Side-chain changes in a minibinder against a DUF3836 protein

The target is a DUF3836 domain-containing protein from Bacteroidota.

Target sequence: MRVSIIIALLSIIYVQTASAQKVYSTDRQYQADVKVFVVDHEYQADLIVYKTDKDYRAKKSENKGIWFFTTKEYQADKKVFFVDHEYQADLKVYFTDKEYRAGWKKNDKKPLMY

Starting binder: DEEEISALYKFALGDPDHRGAKKLVEKYKKKGKEEEYKELQKQFIAALEKGDNKKARELAREMVKLAQ

Backbone model:
């Protein structure tokens, strides 16, 4: 395979998609905007989430399931509290390691993350 | 305890130096379970990063049980 073909393929991989929302995980339920239950399978989720560690991706917030977790509450667009039971949650989330899978499954719940 | 579950996710997802996380570590130290906690936490973080959400929740429940 020629070097120029490899460079072209790498350039395609660098195409940016959605900007991340800044999310703070609170350990106090009364501080949370949204209670979240982490589901076992994608088909159970309201929202498929890809976690990015890159803060530069969170410069412009988009509600598309790309999350950057902040270390400080005041930095966040939304505060979440993780619950242990589905019946306690406002939002069911599945964390994916594949960014292209991130997105809303239940559009009627999308306003929870505005 | 729901606050303990949420603290485990908080620590794993991006705030390892939070004072609540340090209090949790100290609790495990007092029970002589620090090494077991650290191993479970490593597995919990790896499960979340891999998208193995079932295993992550099972590990979080095990970590809470360990502190009891």

All structures and binding effects here were computed rather than measured, and may be mistaken.

1. The first candidate carried E3→A. In the binder's first helix, E3 had formed a salt bridge with target R28 and rested against target F81. Predicted affinity was higher, and this became the current lead. The alanine only grazed target D27 and F81. The salt bridge was apparently dispensable, though the contacts did not explain the gain.

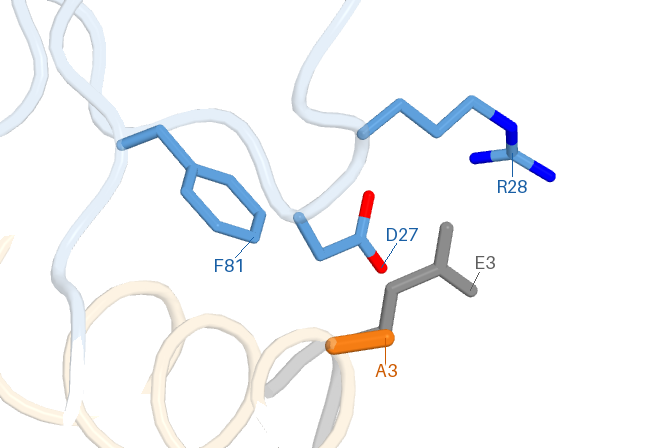
E3→A near target D27, R28 and F81, with the old side chain gray, the new one orange and target residues blue. Each close-up shows one of several predicted models, with close polar atoms joined by dashes; a bond that most other predictions lack is treated as absent in the text.

2. S6→V + Y9→F + L13→Q altered the same helix. S6 had hydrogen-bonded to the target backbone at T26 and F82, Y9 lay against target V38 and F82, and L13 against target K51, F69, F82 and F95. Predicted binding was far weaker, with no reliable bound structure. Losing serine's hydroxyl or putting a polar amide among aromatic rings could each have been costly.

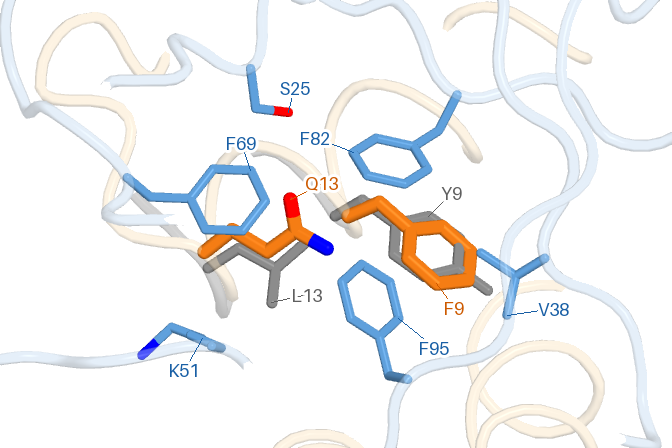
L13→Q and Y9→F overlaid on the earlier pose, near target V38, F69, F82 and F95.

3. E49→K reversed a charge in the binder's third helix, where the glutamate had just reached target D97. The predicted effect was negative. Lysine remained equally marginal, while binder K10 traded its salt bridge with target D27 for a hydrogen bond to the target's S25 backbone. The local contacts offered no clear explanation.

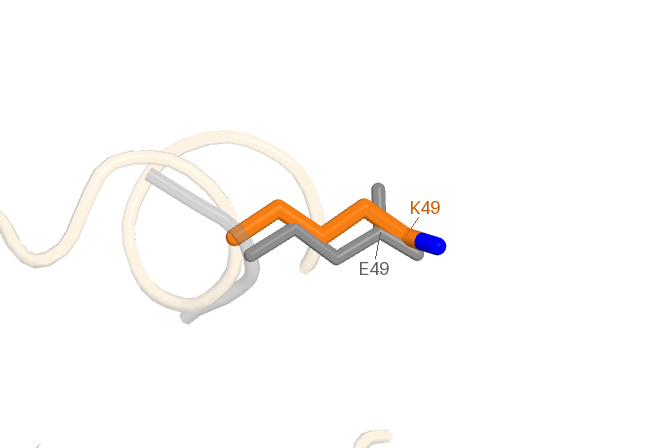
E49→K, with no target residue near enough to draw.

4. Next came E2→T + A3→Y + G51→L. E2 had hydrogen-bonded to target Q88 and the D84 backbone, A3 made little contact, and the backbone of loop residue G51 bonded to target Y94. This was a much poorer predicted binder, and its placement was uncertain. Threonine may have been too short for those bonds, or leucine may have strained a loop shaped around glycine.

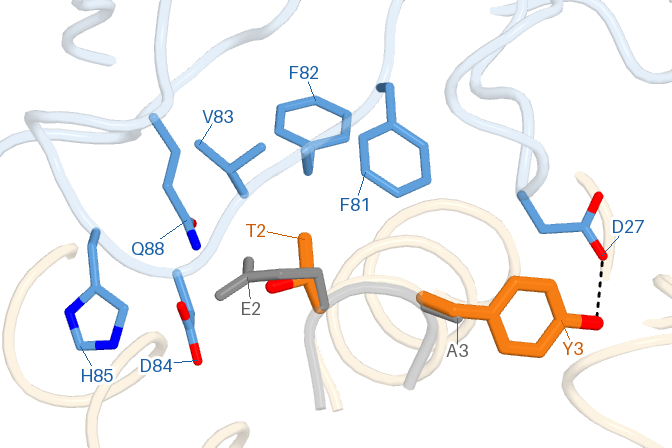
E2→T and A3→Y near target D27, F81, D84 and Q88.

5. In A3→P + L48→F + R61→M, the first two positions had only brushed the target, whereas R61, in the fourth helix, held target D84 through a salt bridge and a backbone hydrogen bond. Predicted affinity was much lower. F48 settled against target F95, but P3 and M61 made no lasting contact. Hydrogen bonds from binder K10 to target Y24 and binder R57 to target V38 also vanished. Removing the charge opposite D84 was a plausible cause, though it was not tested alone.

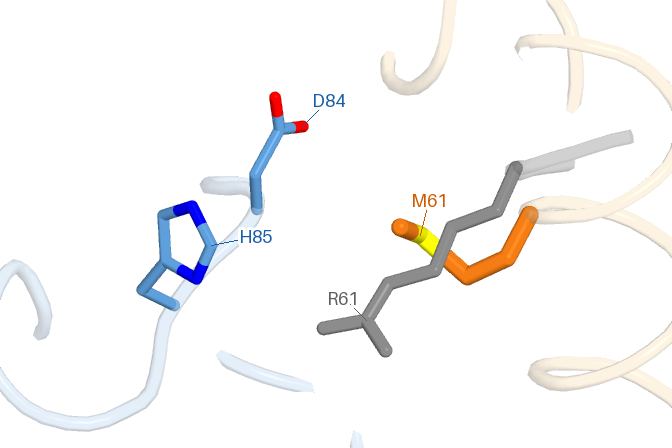
R61→M beside target D84 and H85.

6. E2→F + L13→I + G14→W replaced the glutamate bonded to target D84 and Q88, the leucine in the aromatic patch, and a glycine skimming target F69, T70 and T71. The predicted effect was strongly negative, and no dependable pose emerged. Phenylalanine could not supply the side-chain hydrogen bonding, while branched isoleucine or bulky tryptophan may have fitted badly.

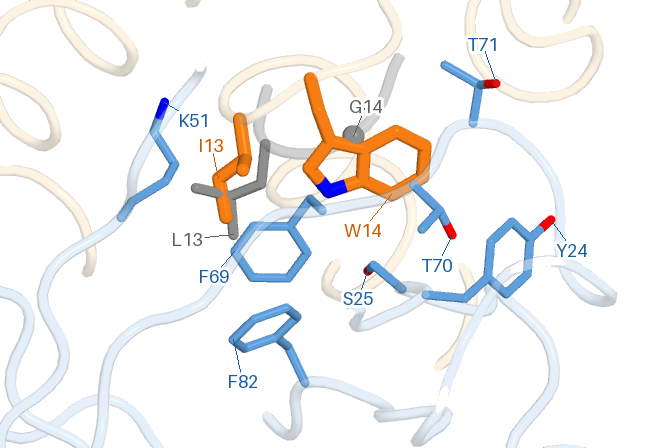
L13→I and G14→W near target K51, F69, T70, T71 and F82.

7. R57→E changed a fourth-helix arginine that had lain against target F37, hydrogen-bonded to the target's V38 backbone and paired with target D40. This change alone left predicted binding far weaker and the docking unresolved. Glutamate probably turned attraction to D40 into repulsion, and it could not donate the hydrogen bond.

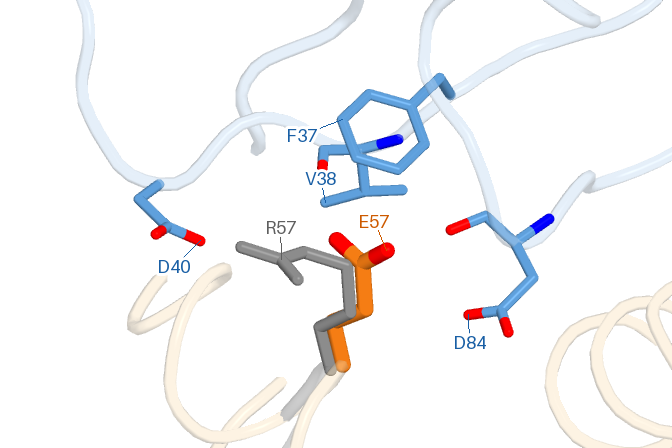
R57→E overlaid on the earlier pose, near target F37, V38, D40 and D84.

8. The candidate K10→Q + K31→A + N53→Y followed. K10 had bonded to target Y24 and D27, K31 lay outside the interface, and N53 sat against target V38, Y94 and F95. Predicted affinity was far lower. Q10 bonded to the target's S25 backbone instead. Y53 kept asparagine's hydrogen bond to the F95 backbone but lost V38, and binder G51 let go of Y94. The larger ring may have unsettled this corner.

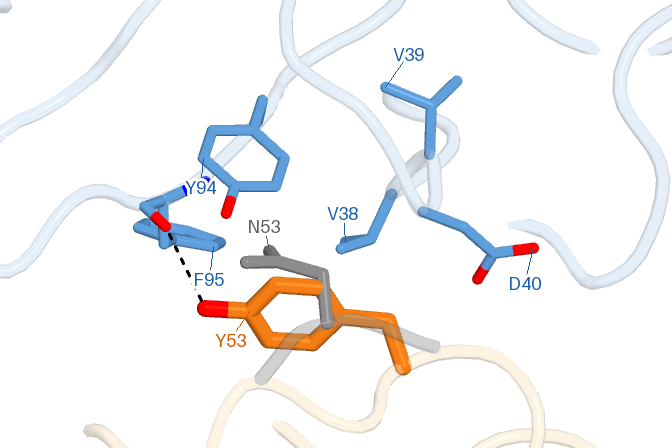
N53→Y among target V38, D40, Y94 and F95.

9. E2→L + S6→M + L48→F exchanged two polar residues bonded to the target backbone, along with a leucine at the edge of target F95. The result was a far poorer predicted binder that could not be placed reliably. Neither leucine nor methionine could reproduce those bonds, and methionine may have overfilled the space beside target F81 and F82.

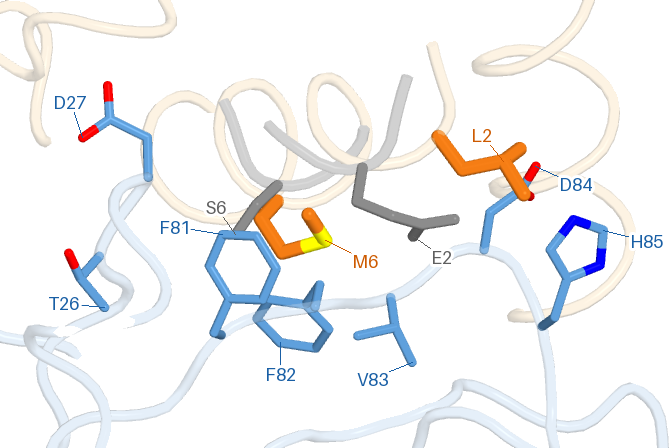
S6→M and E2→L overlaid on the earlier pose, near target T26, F81, F82 and D84.

10. A3→E + Y9→I + R57→A restored the original glutamate at a lightly touching position, and replaced both the ring against target V38 and F82 and the arginine paired with target D40. Predicted binding was much weaker, without a trustworthy pose. Shortening two interface side chains together probably removed too much support.

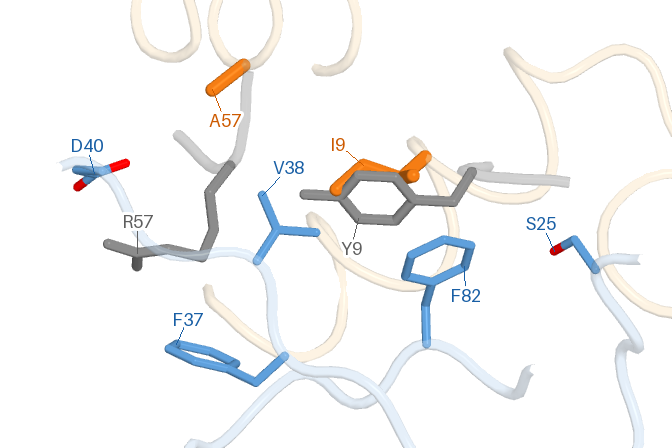
Y9→I and R57→A near target F37, V38, D40 and F82.

11. E2→N + A3→E + K50→R came next. E2, despite its hydrogen bonds, had held a negative charge close to target D84; A3 grazed target D27 and F81, and K50 grazed target D97. The candidate was a better predicted binder and became the current lead. N2 kept the bonds to target Q88 and the D84 backbone, E3 regained target R28, and R50 stayed peripheral. Binder S6 lost its bond to target T26. Relief of repulsion at position 2 was a reasonable explanation, but the changes were not separated.

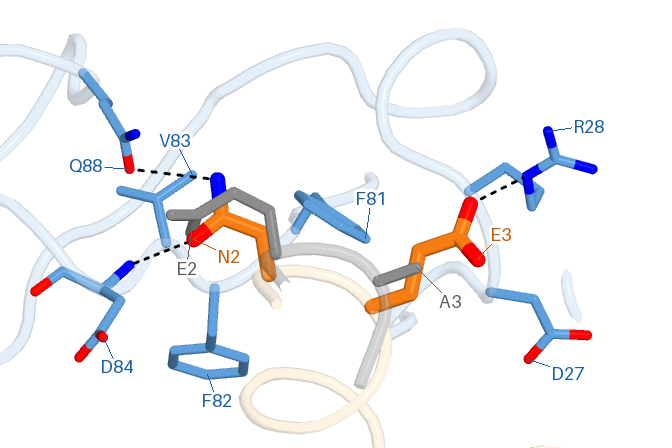
E2→N and A3→E near target R28, F81, D84 and Q88.

12. I5→K replaced a first-helix isoleucine resting on target D84. The predicted effect was sharply negative, and the binding geometry was left uncertain. Although lysine could in principle pair with aspartate, the position seemed to need compact nonpolar packing. Binder R61 also already supplied a positive partner for D84.

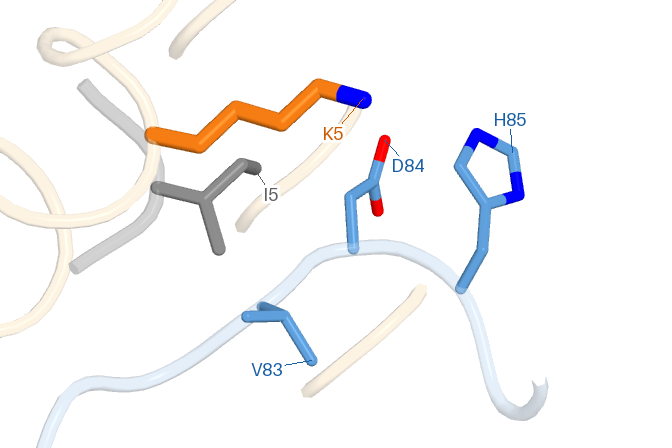
I5→K overlaid on the earlier pose, beside target V83, D84 and H85.

13. L13→E + R50→I + R57→L changed the leucine against target F69, F82 and F95, the arginine near target D97, and the arginine paired with target D40. Predicted affinity was far lower, and no convincing complex formed. A charge in the aromatic patch and a hydrocarbon opposite D40 were both likely mismatches.

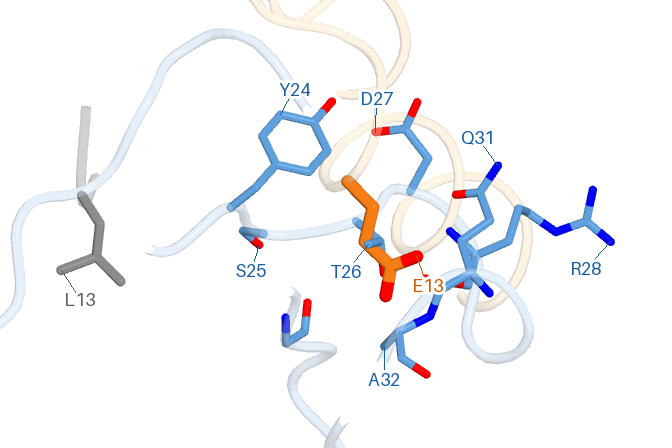
L13→E overlaid on the earlier pose, with target Y24, S25, T26, D27 and R28.

14. R57→S revisited the arginine that engaged target F37, V38 and D40. Predicted binding was weaker. Serine hardly reached V38 or D40, and the salt bridges from binder E3 and K10 disappeared too. The penalty was milder than with glutamate, suggesting that losing arginine's contacts hurt and an opposite charge hurt further.

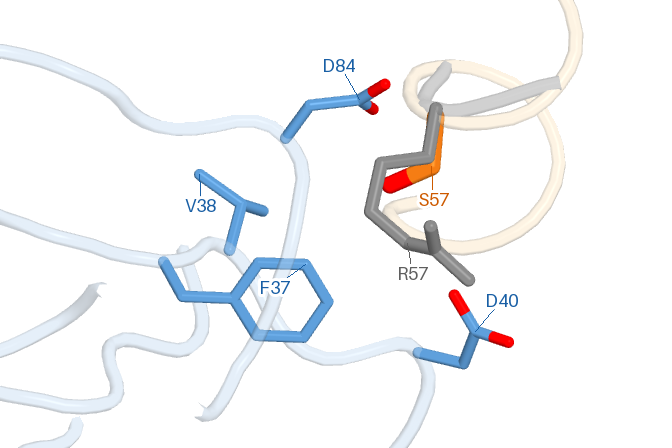
R57→S near target F37, V38, D40 and D84.

15. L48→H altered the third-helix leucine that lightly touched target F95. This made a much poorer predicted binder. Histidine pressed more closely on F95, while binder K10 lost its salt bridge to target D27 and binder N53 left target D40. Contacts hardly explained so large a drop; the leucine may have supported the binder's own fold.

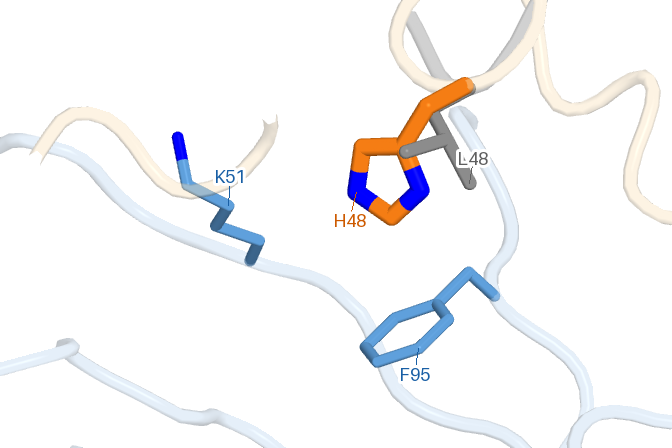
L48→H near target K51 and F95.

16. In K10→M + F11→I + Q41→A, only K10 had steadily touched the target, bonding to Y24, S25 and D27. Predicted affinity was higher, and the candidate became the current lead. M10 lay against target S25 and D27, while I11 and A41 stayed off the interface. Binder H18 took over hydrogen bonding to target Y24, binder S6 regained target T26, and binder I5 reached target F82. The helix may have seated better, though no single change could be credited.

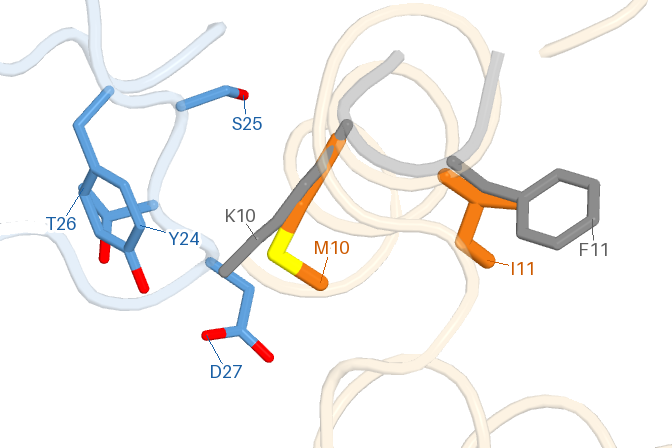
K10→M and F11→I near target Y24, S25, T26 and D27.

That last candidate was the best overall, with far stronger predicted binding than the start and a confidently modelled interface. It carried E2→N + K10→M + F11→I + Q41→A + K50→R, with position 3 back at glutamate.

Final binder: DNEEISALYMIALGDPDHRGAKKLVEKYKKKGKEEEYKELAKQFIAALERGDNKKARELAREMVKLAQ

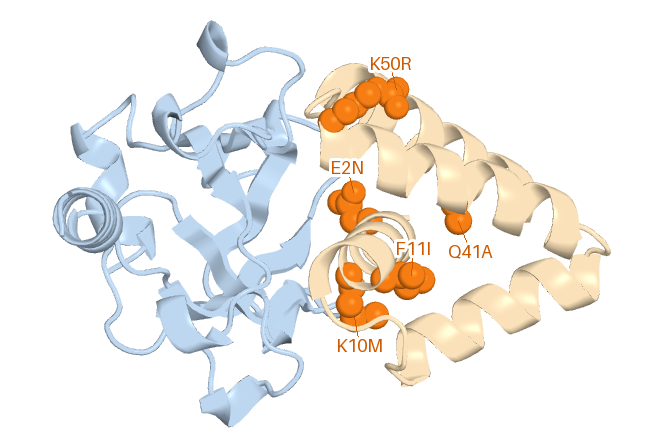
The final complex, with the target pale blue, the binder pale orange and side chains that differ from the start as orange spheres.

The predictions favored a first helix that presented nonpolar I5, aromatic Y9 and nonpolar L13 to the target surface around F82. Small, polar S6 bonded to the target backbone, and neutral N2 kept hydrogen bonds without crowding target D84 with like charge. Position 3 accepted alanine or glutamate, and position 10 accepted methionine. Further along the binder, the favored designs kept G51 and N53 against target Y94 and F95, and arginines at 57 and 61 opposite target D40 and D84.

Single changes argued against lysine at binder positions 5 or 49, histidine at 48, and serine or especially glutamate at 57. Combined changes suggested, less firmly, avoiding polar residues at 13, nonpolar residues at 2, 6 or 61, and extra bulk at 14, 51 or 53.